Interviewer: The target is a clan AA aspartic protease from Candidatus Shapirobacteria.

Its sequence is: MEITGIFDKLGHPHFLIEVFGVSKKSKVKIDAMFDTGFTGFLNLPLALCLQTGLVLYSTTSYKLADGRQSSTILCLGAVIISNKNEVTGAISIDFNTNEALMGMEFLRKIKGRLQIDTSSQKVKLFMP

The starting minibinder is: MTLKERLLERLRGLGESDIILPIPILKEKKENPKIHRPFRDIFRRFLRENGLEKVRIDYVPEN

Designer: Every structure and every shift in binding described here is a prediction, not a measurement.

Interviewer: The first round tries F46N, in the binder's third helix. What happens?

Designer: It is predicted to weaken binding. The binder's Phe46 rests against the target's Leu46 and Phe95, whereas the asparagine variant has no reliably modelled position on the target. A small polar amide probably cannot replace a ring on that greasy surface. The starting design remains the reference, the best so far, on which each change is made.

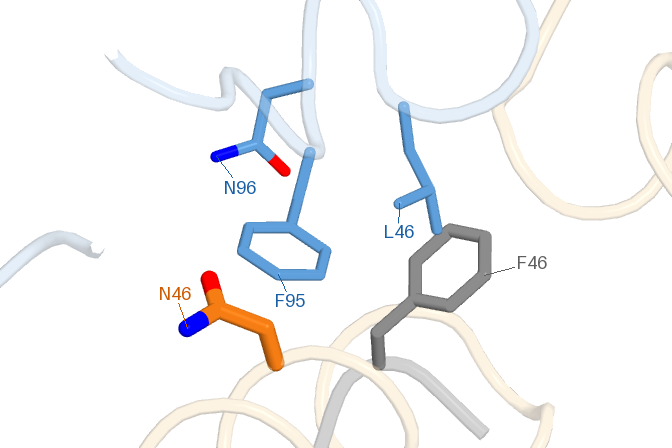
F46N, with the old side chain in gray, the new one in orange, and target residues Leu46, Phe95 and Asn96 in blue. Throughout, dashed lines are the polar contacts of just the one model drawn; only those that persist from model to model count as bonds in the text.

Interviewer: What about T2S, in the binder's opening loop?

Designer: It is predicted to be harmless, but no gain, so it is not kept. Threonine leans on the target's Asn98, which serine, a methyl group smaller, only grazes.

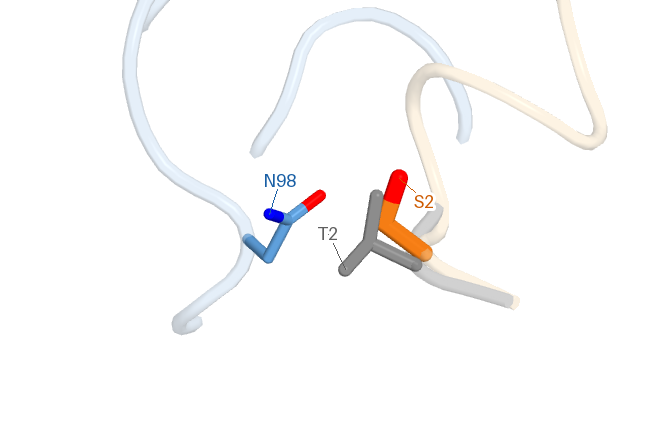
T2S beside the target's Asn98.

Interviewer: And K29M, in the second helix?

Designer: The calculation strongly disfavors it. Lysine lies against the target's Tyr57, but methionine yields no trustworthy complex. Losing the polar tip may matter, though there are no new contacts to check that against.

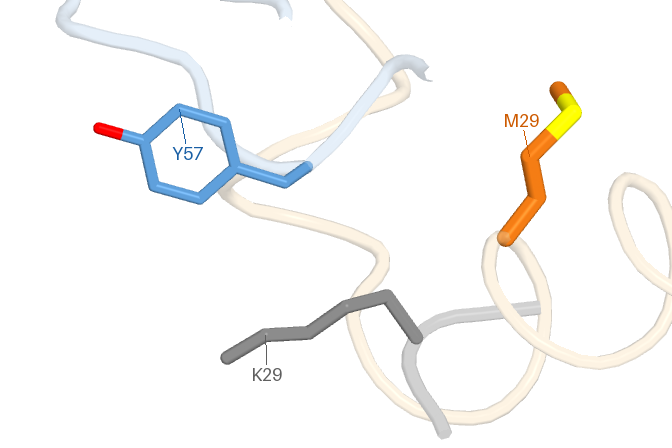
K29M laid onto the earlier design's pose, beside the target's Tyr57.

Interviewer: How does K29T fare at the same position?

Designer: It is predicted to improve binding and becomes the reference. Threonine keeps the contact with the target's Tyr57 and adds a hydrogen bond to its backbone. Nearby, the binder's Phe39 gains contact with target residues Tyr57 to Thr59, while a few other contacts lapse. A short side chain with a well-placed hydroxyl seems to suit this strand.

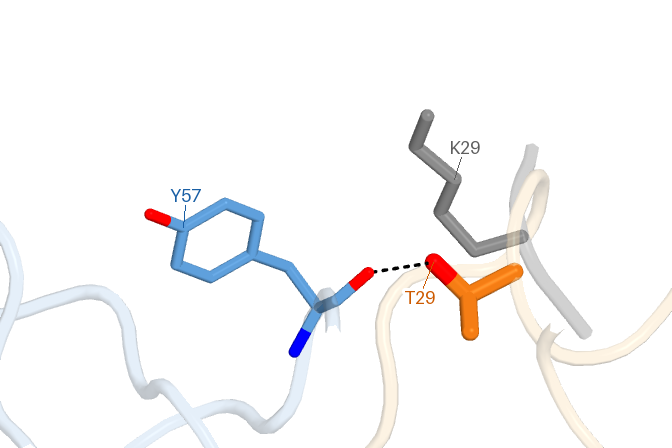
K29T next to the target's Tyr57.

Interviewer: With Thr29 in the binder, what does F43I do in the third helix?

Designer: It is predicted to impair binding severely. Phenylalanine spans the target's Leu46, Leu56, Ile73 and Phe95, and with isoleucine the binder cannot be placed with confidence. Hydrophobicity alone appears insufficient without the ring's reach.

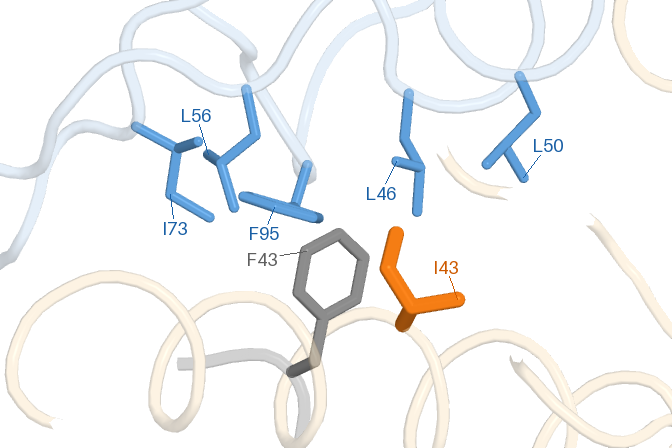
F43I among target residues Leu46, Leu56, Ile73 and Phe95.

Interviewer: What comes of I23A, in the binder's first strand?

Designer: It is predicted to diminish binding greatly. Isoleucine nestles against the target's Leu50 and Leu56. The alanine variant finds no convincing arrangement, plausibly because a lone methyl leaves a gap between those leucines.

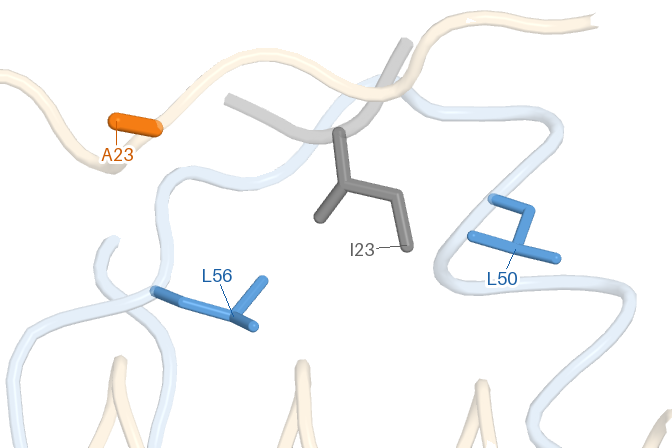
I23A laid onto the earlier design's pose, with the target's Leu50 and Leu56.

Interviewer: This round returns to T2S, now alongside the binder's Thr29. What is the result?

Designer: Again it is predicted to be harmless, without benefit. The contact with the target's Asn98 fades as before, suggesting that the methyl contributes little. Threonine stays.

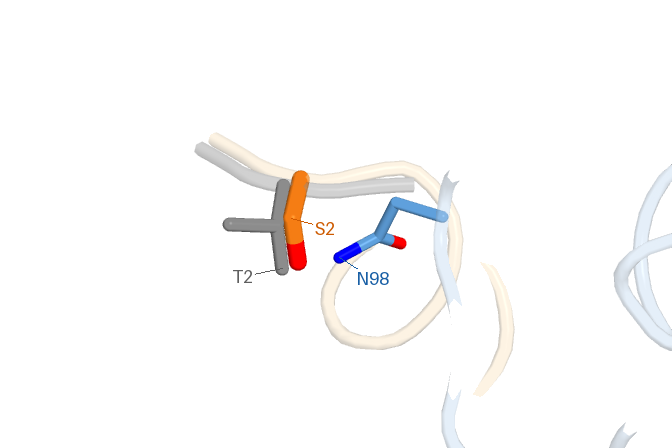
T2S with the target's Asn98.

Interviewer: And F39D, in the third helix?

Designer: That is predicted to be very harmful. The ring covers the target's Leu56 through Thr59, plus Ile73, while aspartate gives no dependable model of the complex. Burying a negative charge against leucine and isoleucine is probably too costly.

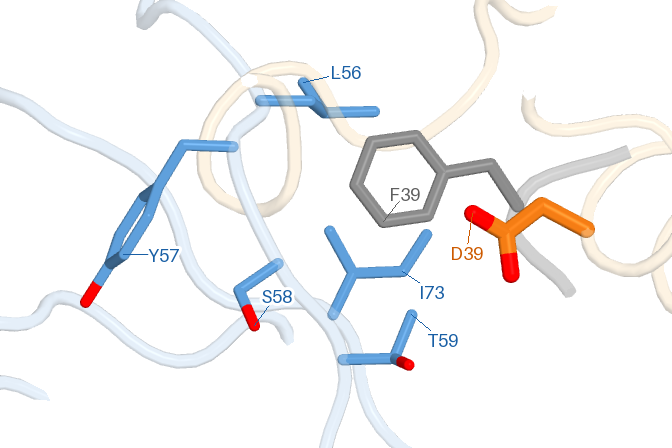
F39D laid onto the earlier design's pose, with target residues Leu56 to Thr59 and Ile73.

Interviewer: What about P38Q, one residue earlier?

Designer: It is predicted to boost binding greatly, and the reference now carries Thr29 and Gln38. Proline hardly reaches the target's Thr59, but glutamine lies against it and forms a hydrogen bond. The binder's Ile35 also regains contact with the target's Ser58. The new bond is a likely contributor, and removing proline may also steady the helix.

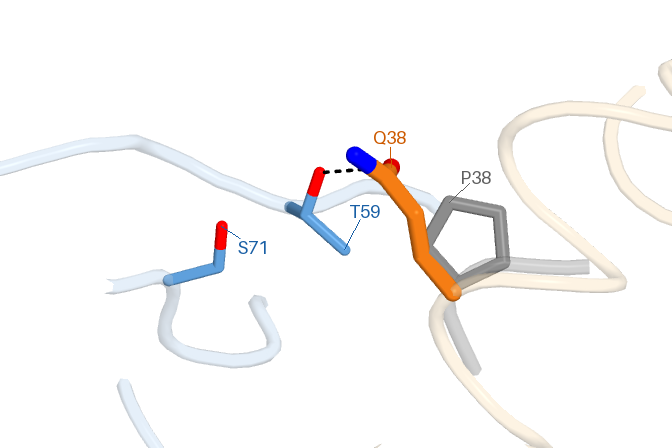
P38Q near the target's Thr59 and Ser71.

Interviewer: How does I42V do, a turn further along?

Designer: It is predicted to weaken binding sharply. Isoleucine touches the target's Ser71, Ile73 and Phe95, and valine loses Ser71. A hydrogen bond from the binder's Lys4 to the target's Asn96 also disappears. The extra carbon seems necessary to fill this spot.

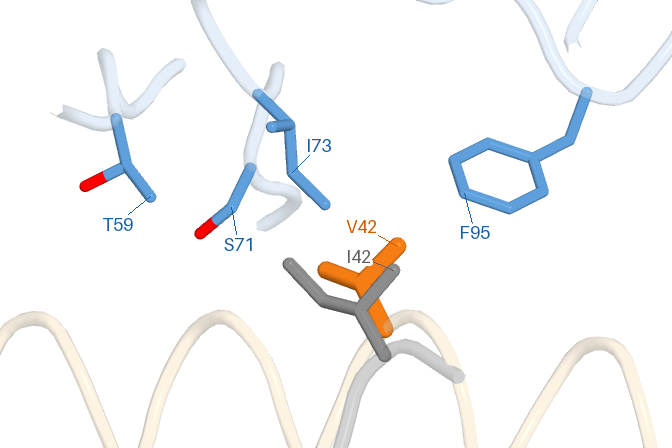
I42V with target residues Ser71, Ile73 and Phe95.

Interviewer: Back on the first strand, what does I23F do?

Designer: It is heavily disfavored by the calculation. The ring keeps the target's Leu50 and Leu56 and adds Cys49 and Ile93, but the binder's Phe43 and Ile35 lose their respective contacts with the target's Leu46 and Ser58. Its bulk may disturb the third helix's fit. Taken with alanine, this suggests a site for a medium-sized side chain.

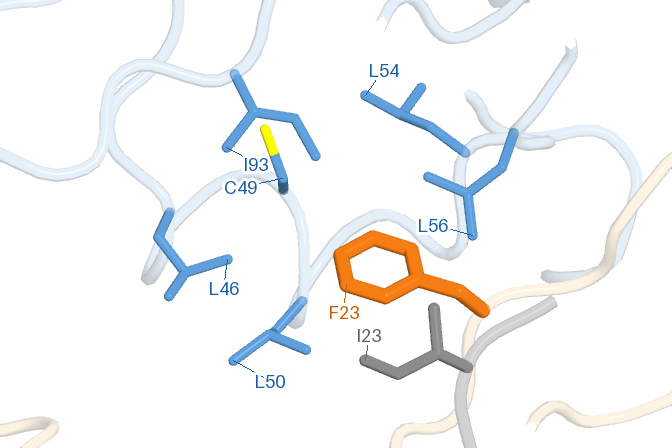
I23F among target residues Cys49, Leu50, Leu56 and Ile93.

Interviewer: And P24L, next door?

Designer: It is predicted to impair binding greatly. Leucine preserves proline's contact with the target's Val55 and the backbone hydrogen bond with Leu56, and also reaches Gly53. The contacts do not explain the loss, though proline's rigidity may hold the strand in shape.

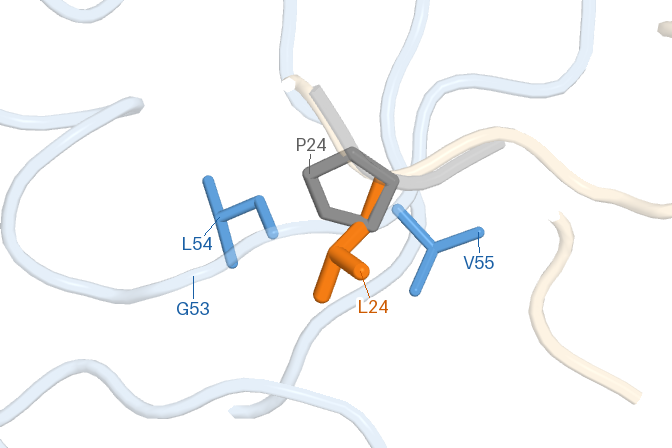
P24L beside the target's Gly53, Leu54 and Val55.

Interviewer: What happens with L3P, in the first helix?

Designer: It is predicted to be highly harmful. Leucine sits on the target's Leu48 and makes a backbone hydrogen bond to Asn98. Proline merely touches Asn98, and the binder's Lys4 loses its bond to the target's Asn96. Proline's lack of a backbone amide hydrogen may be part of the cause.

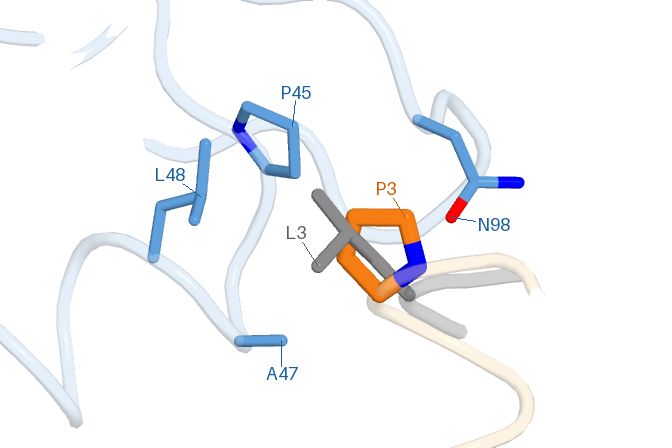
L3P with target residues Pro45, Ala47, Leu48 and Asn98.

Interviewer: How about F39I, in the third helix?

Designer: It is predicted to strengthen binding, so Ile39 joins Thr29 and Gln38 in the reference. Isoleucine gives up the target's Tyr57, Ser58 and Thr59 but retains Leu56 and Ile73. Elsewhere, the binder's Leu7 meets the target's Leu50, and the binder's Tyr59 meets the target's Leu56. A smaller hydrophobic residue may let the surfaces settle together.

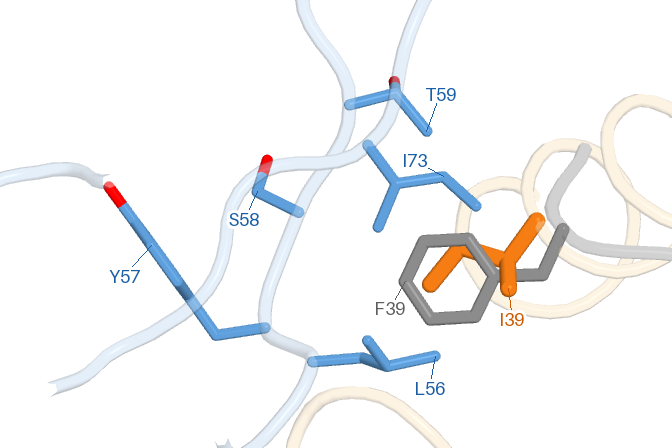
F39I against target residues Leu56 to Thr59 and Ile73.

Interviewer: And from there, I39M?

Designer: It is predicted to leave binding about the same, so isoleucine stays. Methionine keeps the target's Leu56 and Ile73 and adds Tyr57 and Ser58. Covering the hydrophobic pair appears to be what counts.

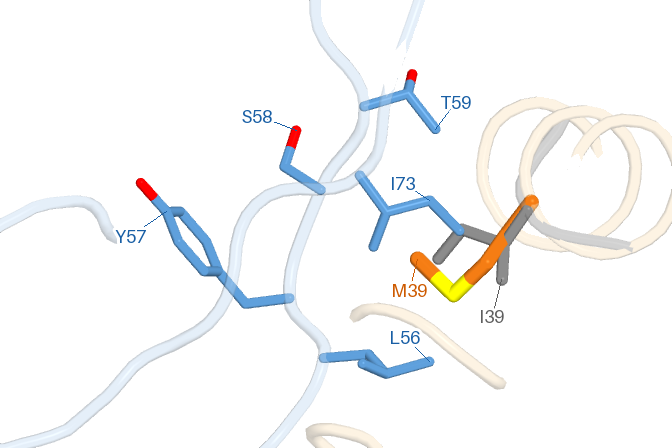
I39M with target residues Leu56 to Thr59 and Ile73.

Interviewer: What does Y59M do in the binder's second strand?

Designer: The calculation neither favors nor disfavors it, and the reference stands. Tyrosine rests on the target's Leu56, while methionine only brushes it, so this contact seems peripheral.

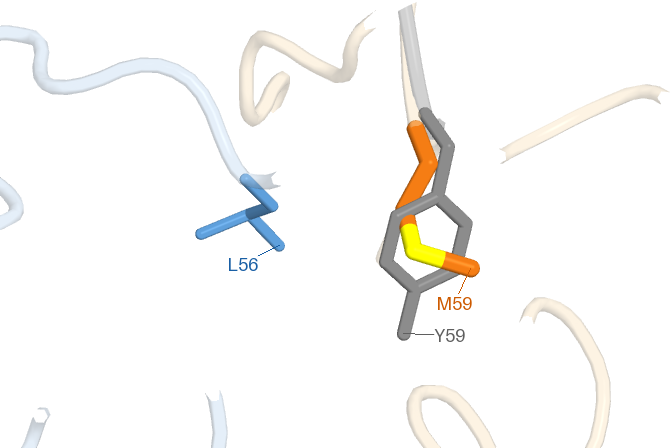
Y59M near the target's Leu56.

Interviewer: And L7M, in the first helix?

Designer: It is predicted to be harmless, with no advantage, and is not kept. Methionine holds the target's Leu46 and Ala47 but loses Leu50. The binder's Leu3 picks up the target's Pro45 and Ala47, perhaps compensating.

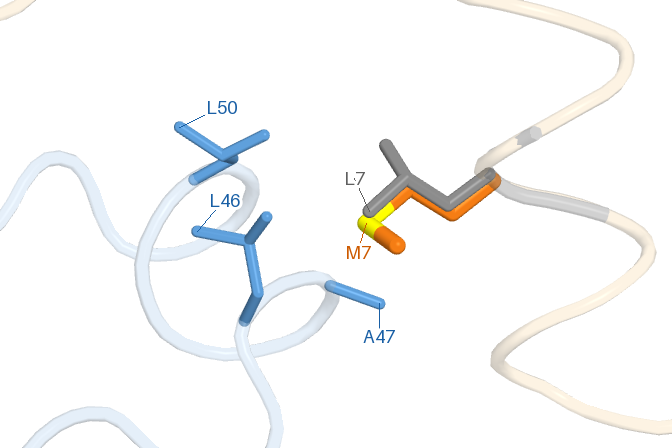
L7M beside the target's Leu46, Ala47 and Leu50.

Interviewer: What about F46I, in the third helix?

Designer: It is predicted to diminish binding sharply. Phenylalanine bridges the target's Leu46 and Phe95, but isoleucine reaches only Phe95. With asparagine also disfavored, the ring's breadth seems important.

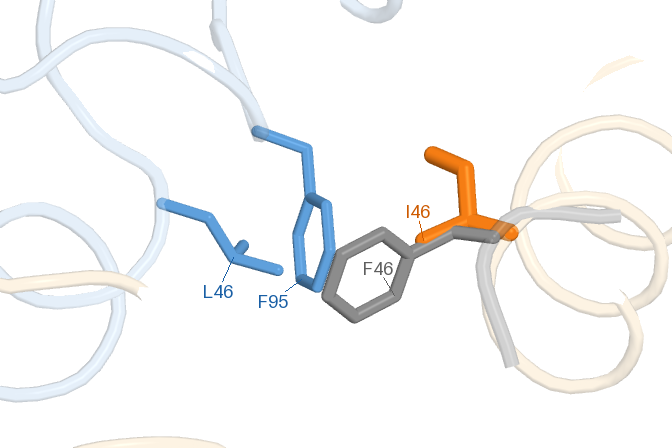
F46I with the target's Leu46 and Phe95.

Interviewer: Which design comes out best overall?

Designer: The one carrying K29T, P38Q and F39I, which together are predicted to strengthen binding greatly over the start, with a confidently modelled interface.

Its sequence is: MTLKERLLERLRGLGESDIILPIPILKETKENPKIHRQIRDIFRRFLRENGLEKVRIDYVPEN

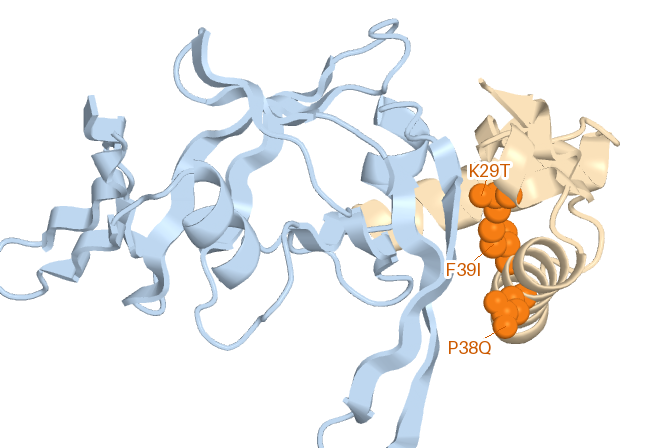
The whole final complex, with the target in pale blue, the binder in pale orange, and the side chains changed by K29T, P38Q and F39I as orange spheres.

Interviewer: So what does this target want from a binder?

Designer: The predictions favor closely fitted hydrophobic cover for the target's Leu46, Leu50, Leu56, Ile73 and Phe95. On the binder, that means phenylalanine at 43 and 46, isoleucine at 23 and 42, isoleucine or methionine at 39, and leucine or methionine at 7.

Around that core, they favor hydrogen bonds. The binder's Pro24 and Leu26 pair their backbones with the target's Leu56, its Thr29 and Gln38 bond to the target's Tyr57 backbone and Thr59 respectively, and its Leu3 and Lys4 hold the target loop around Asn98. Binder positions 2 and 59 tolerate the changes tried.

The predictions argue against aspartate at binder position 39, methionine at 29, proline at 3 or 38, and leucine in place of Pro24. They also disfavor trimming 42, 43 or 46, and making 23 much smaller or larger. Here, the fit of a side chain appears to matter more than how many residues it touches.